The target was the helicase ATP-binding domain of the ATP-dependent RNA helicase SUB2 from Debaryomyces hansenii.

Target sequence: IPQSILGTDVLCQAKSGLGKTAVFVLSTLQQLDPVPGEISTLVICHTRELAYQIRNEYARFSKYMPDVKTEVFYGGTPITRDLEKLKNKDTCPHIVVATPGRLHALVTEKSIRLNNIKSFVIDECDKVLEAVDMRRDVQDIFRNTPHQKQVMMFSATLSQEIRPVCKKFMQNPLEI

Starting minibinder sequence: SRAEDIRRYARLMRQIAEAFIRYFIAARRYPRSGGDERLRRAADRALAEGERRTQAFRDFLDEVDRR

All structures and binding outcomes here were computed, and none was measured.

## Variant 1: Tyr23 to Phe

Computed for binder Tyr23 to Phe: binding about equal to that of the starting design, which remained the reference. Either ring lay against target Ile176, suggesting that the hydroxyl added little at this first-helix position.

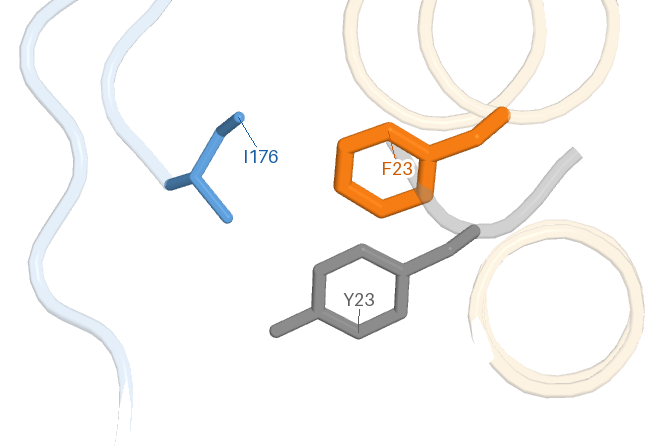
Tyr23 to Phe beside target Ile176, with the old side chain in gray, the new one in orange and target residues in blue. These views use one predicted model apiece and draw its polar contacts as dashes; the text counts only contacts that most of the models share.

## Variant 2: Leu61 to Glu

Leu61 to Glu in the binder's second helix produced far looser predicted binding than the reference. Leucine had nestled against target Arg60, Phe61 and Lys63. The variant could not be placed reliably, but a carboxylate probably made a poor substitute for that nonpolar packing, despite the positive charges nearby.

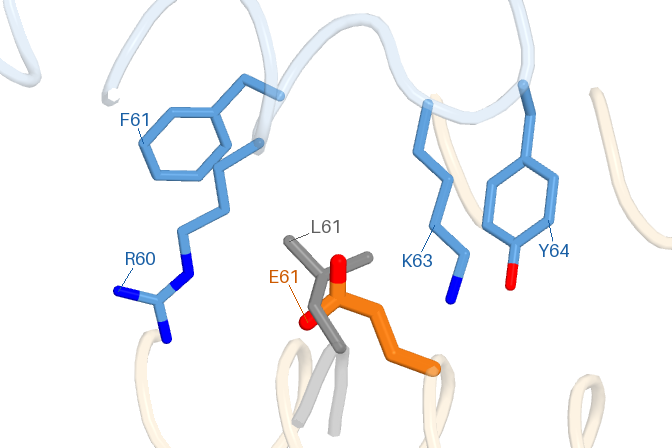
Leu61 to Glu, with target Arg60, Phe61, Lys63 and Tyr64.

## Variant 3: Asp5 to Ala

Asp5 to Ala on the binder: predicted binding down against the reference. The aspartate, early in the first helix, had only grazed target Tyr64. With no dependable placement for the variant, the contacts left the loss unexplained.

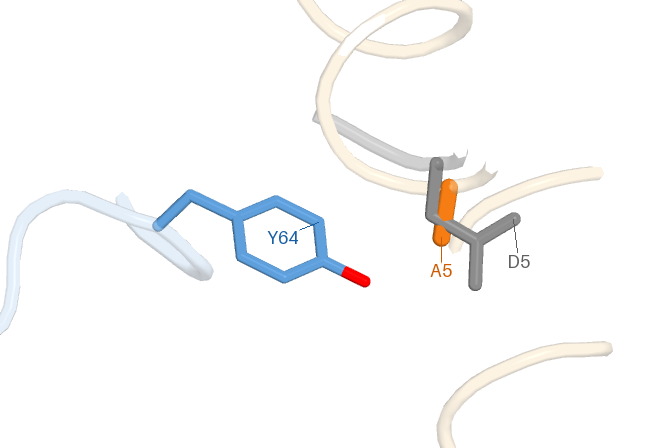
Asp5 to Ala, with target Tyr64.

## Variant 4: Arg28 to Leu

By the model's reckoning, the Arg28 to Leu variant bound about as well as the reference. This first-helix position traded contact with target Leu174 for Ile176, apparently an even exchange of nonpolar partners. The starting design remained the reference.

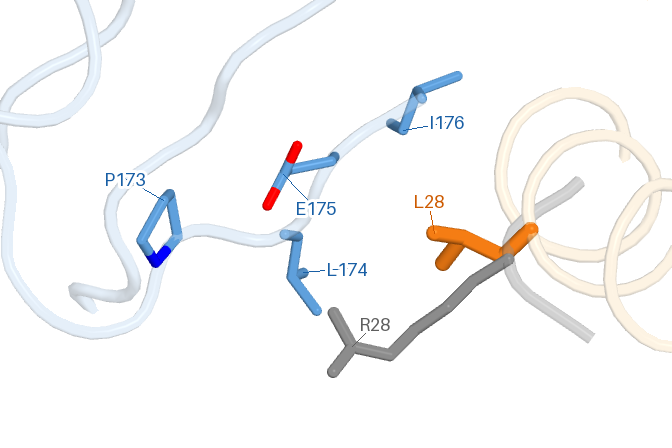
Arg28 to Leu, with target Pro173, Leu174, Glu175 and Ile176.

## Variant 5: Ile21 to Gln and Arg28 to Asp

The binder swaps Ile21 to Gln and Arg28 to Asp were together predicted to enhance affinity, and both entered the reference. Position 21 still rested on target Pro2 and Ile5, and position 28 on target Leu174. These unchanged partners did not explain the gain, and neither swap could be credited alone.

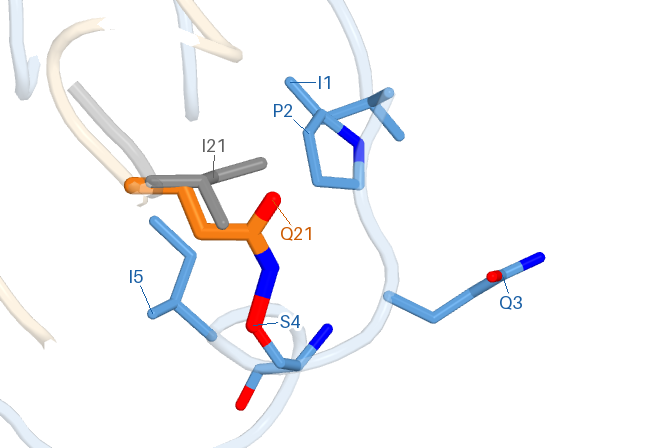
Ile21 to Gln, with target Ile1 through Ile5.

## Variant 6: Gln21 to Arg

Under Gln21 to Arg, the binder's predicted affinity held steady, so glutamine stayed. Arginine met the same target residues, Pro2 and Ile5, suggesting that the carbon stem of either polar side chain could serve there.

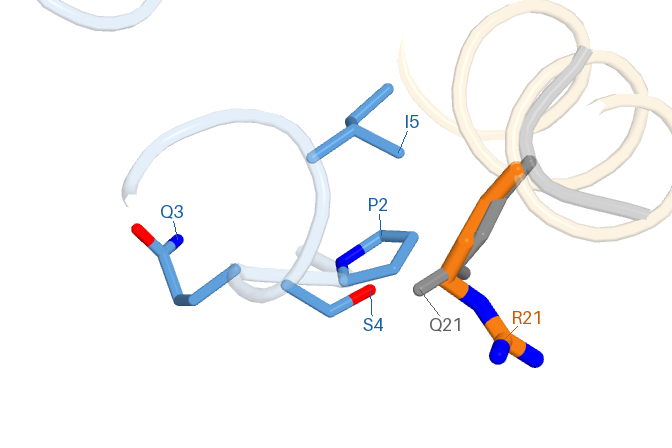
Gln21 to Arg, with target Pro2, Gln3, Ser4 and Ile5.

## Variant 7: Pro31 to Arg

Computed for binder Pro31 to Arg: tighter binding, making this the new reference. Proline, late in the first helix, had made no lasting target contact. Arginine lay against target Glu175 and formed a salt bridge with it, which plausibly outweighed repulsion from nearby target Arg163. Binder Phe24 also reached target Val10.

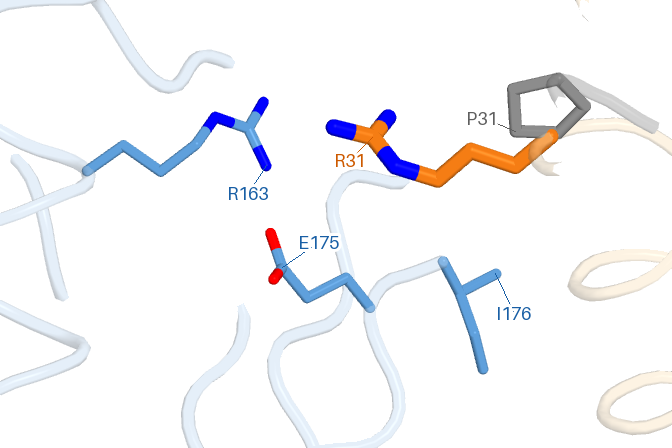
Pro31 to Arg, with target Arg163, Glu175 and Ile176.

## Variant 8: Phe57 to Leu

Phe57 to Leu in the binder's second helix produced modelled binding roughly equivalent to the reference and was not kept. Both side chains pressed against target Phe61, so this hydrophobic contact did not seem to require an aromatic ring.

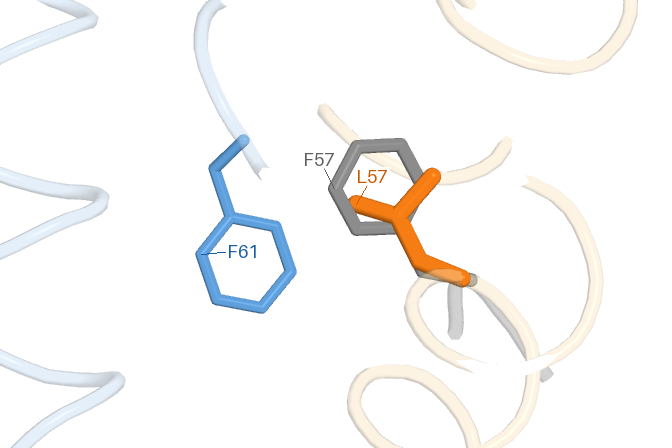
Phe57 to Leu, with target Phe61.

## Variant 9: Leu61 to Gln

Leu61 to Gln on the binder: predicted binding down against the reference, so leucine stayed. Glutamine still touched target Arg60 and added a hydrogen bond to its backbone, but lost target Lys63. The salt bridge from binder Asp62 to target Arg60 also disappeared. Together with the glutamate result, this suggested a need for a nonpolar side chain here.

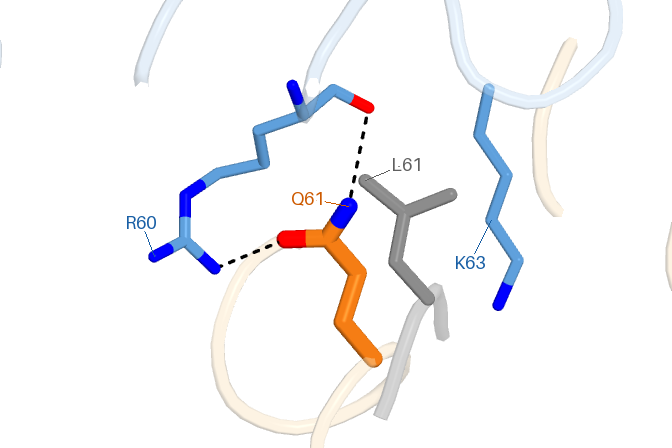
Leu61 to Gln, with target Arg60 and Lys63.

## Variant 10: Phe20 to Trp

By the model's reckoning, the Phe20 to Trp variant was a stronger binder than the reference, and it took over that role. From the middle of the first helix, tryptophan kept the contact with target Val23 and extended to Leu18. The larger ring probably covered more hydrophobic surface.

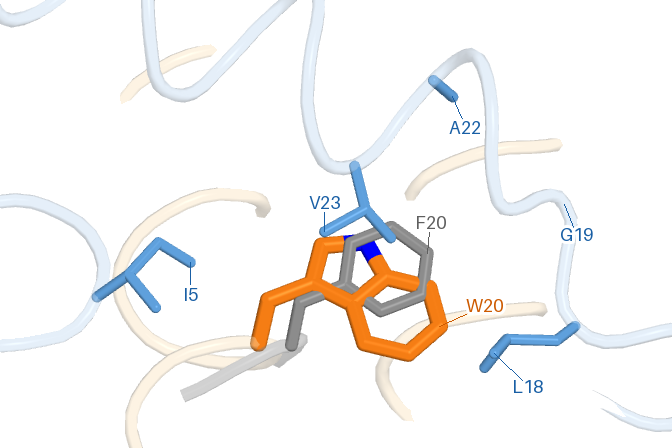
Phe20 to Trp, with target Ile5, Leu18, Gly19, Ala22 and Val23.

## Variant 11: Ile16 to Ala

Binder Ile16 to Ala was predicted to enhance affinity and was carried forward. Isoleucine had leaned on target Leu26, which alanine only brushed. Binder Met13 lost contacts with target Leu26 and Gln30, but binder Tyr9, Ala17 and Phe24 gained target Met65, Gln30 and Phe154, respectively. Removing bulk may have let the first helix settle better along its length.

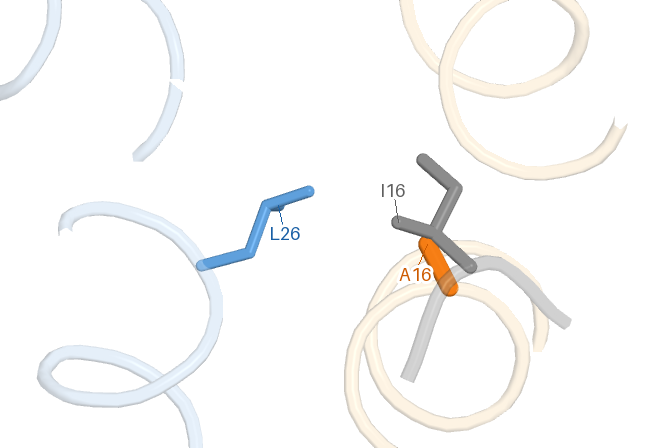
Ile16 to Ala, with target Leu26.

## Variant 12: Arg32 to Glu

Under Arg32 to Glu, the binder's predicted affinity fell, and the reference stood. Arginine, near the end of the first helix, had only skimmed target Pro173, and glutamate held no consistent contact. The charge reversal may have mattered, but these sparse contacts did not establish a cause.

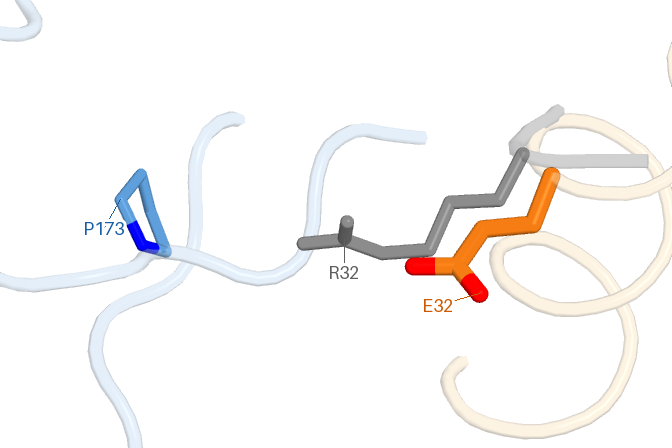
Arg32 to Glu, with target Pro173.

## Variant 13: Met13 to Tyr

Computed for binder Met13 to Tyr: essentially unaltered binding, so methionine stayed. Methionine had touched target Leu29, whereas tyrosine lay against Leu26, Gln30 and Met65 and hydrogen-bonded to the backbones of the first two. Its first-helix neighbours Tyr9 and Ala17 lost target contacts, possibly cancelling the benefit.

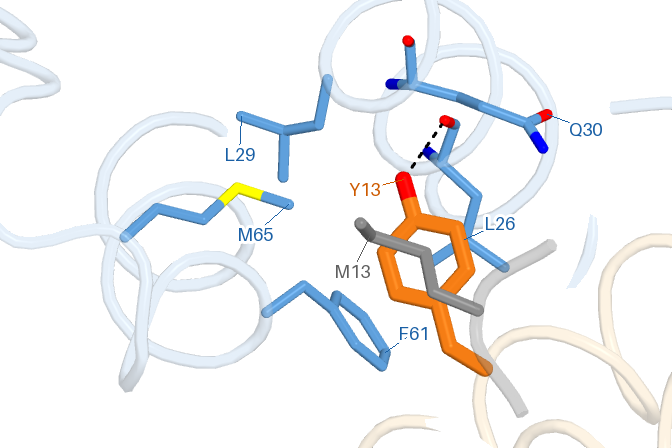
Met13 to Tyr, with target Leu26, Leu29, Gln30, Phe61 and Met65.

## Variant 14: Tyr9 to His

Tyr9 to His in the binder produced tighter predicted binding than the reference and was adopted. Histidine preserved the hydrogen bond to the target Phe61 backbone and the contacts with Tyr64 and Met65, while giving up packing against Phe61. Binder Met13 gained target Met65, and binder Ala16 and Thr54 gained target Leu26. The smaller ring perhaps allowed a closer fit nearby.

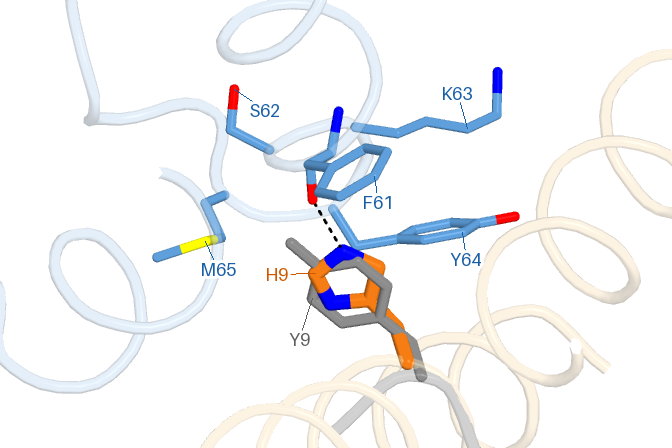
Tyr9 to His, with target Phe61 through Met65.

## Variant 15: Asp5 to Ile

Asp5 to Ile on the binder: predicted binding flat against the reference, so aspartate stayed. Both residues rested on target Tyr64, but with isoleucine, binder Ile6 and Phe60 lost contact with that ring. This may have offset any benefit from the added nonpolar surface.

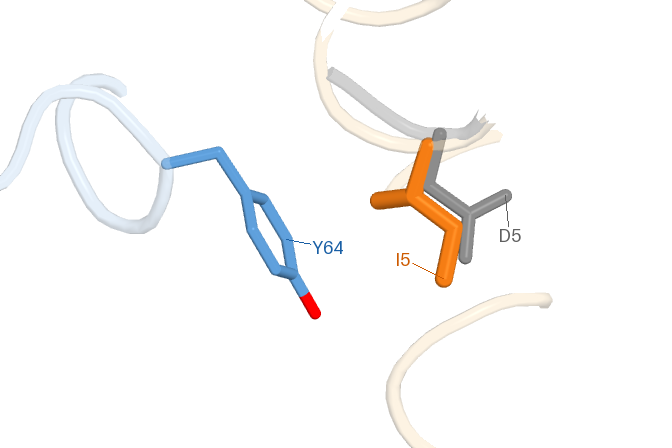
Asp5 to Ile, with target Tyr64.

## The best design and the target's preferences

Variant 14 was the best overall, with predicted binding far better than the start. It carried Tyr9 to His, Ile16 to Ala, Phe20 to Trp, Ile21 to Gln, Arg28 to Asp and Pro31 to Arg, and its interface was modelled with confidence.

Final sequence: SRAEDIRRHARLMRQAAEAWQRYFIAADRYRRSGGDERLRRAADRALAEGERRTQAFRDFLDEVDRR

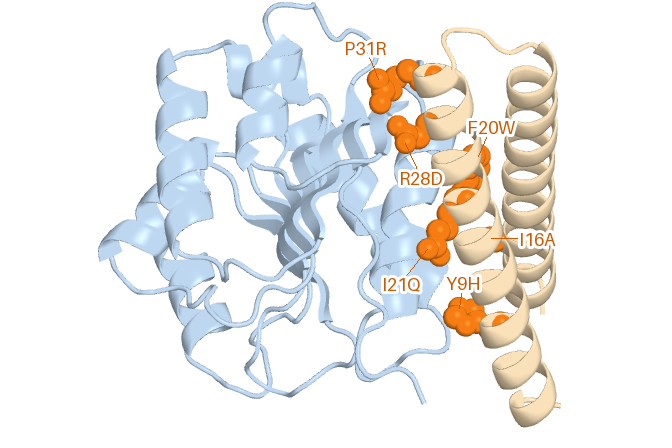
The final complex, with the target in pale blue, the binder in pale orange and side chains that differ from the start as orange spheres.

On the binder's first helix, the predictions favored histidine at 9, bonded to the target Phe61 backbone, a small residue at 16 facing target Leu26, a large aromatic at 20 over target Val23, and arginine at 31 paired with target Glu175. Gln21 and Asp28 were favored as a pair. Binder Phe24, never varied, covered a hydrophobic patch of target Val10, Val23, Phe154 and Ile176.

On the second helix, the predictions favored leucine at 61 against target Arg60, Phe61 and Lys63, and accepted either phenylalanine or leucine at 57. Binder Arg58, Asp62 and Asp65, also never varied, supplied salt bridges nearby. The swaps to avoid, by these predictions, were alanine at 5, glutamate at 32, and glutamine or especially glutamate at 61.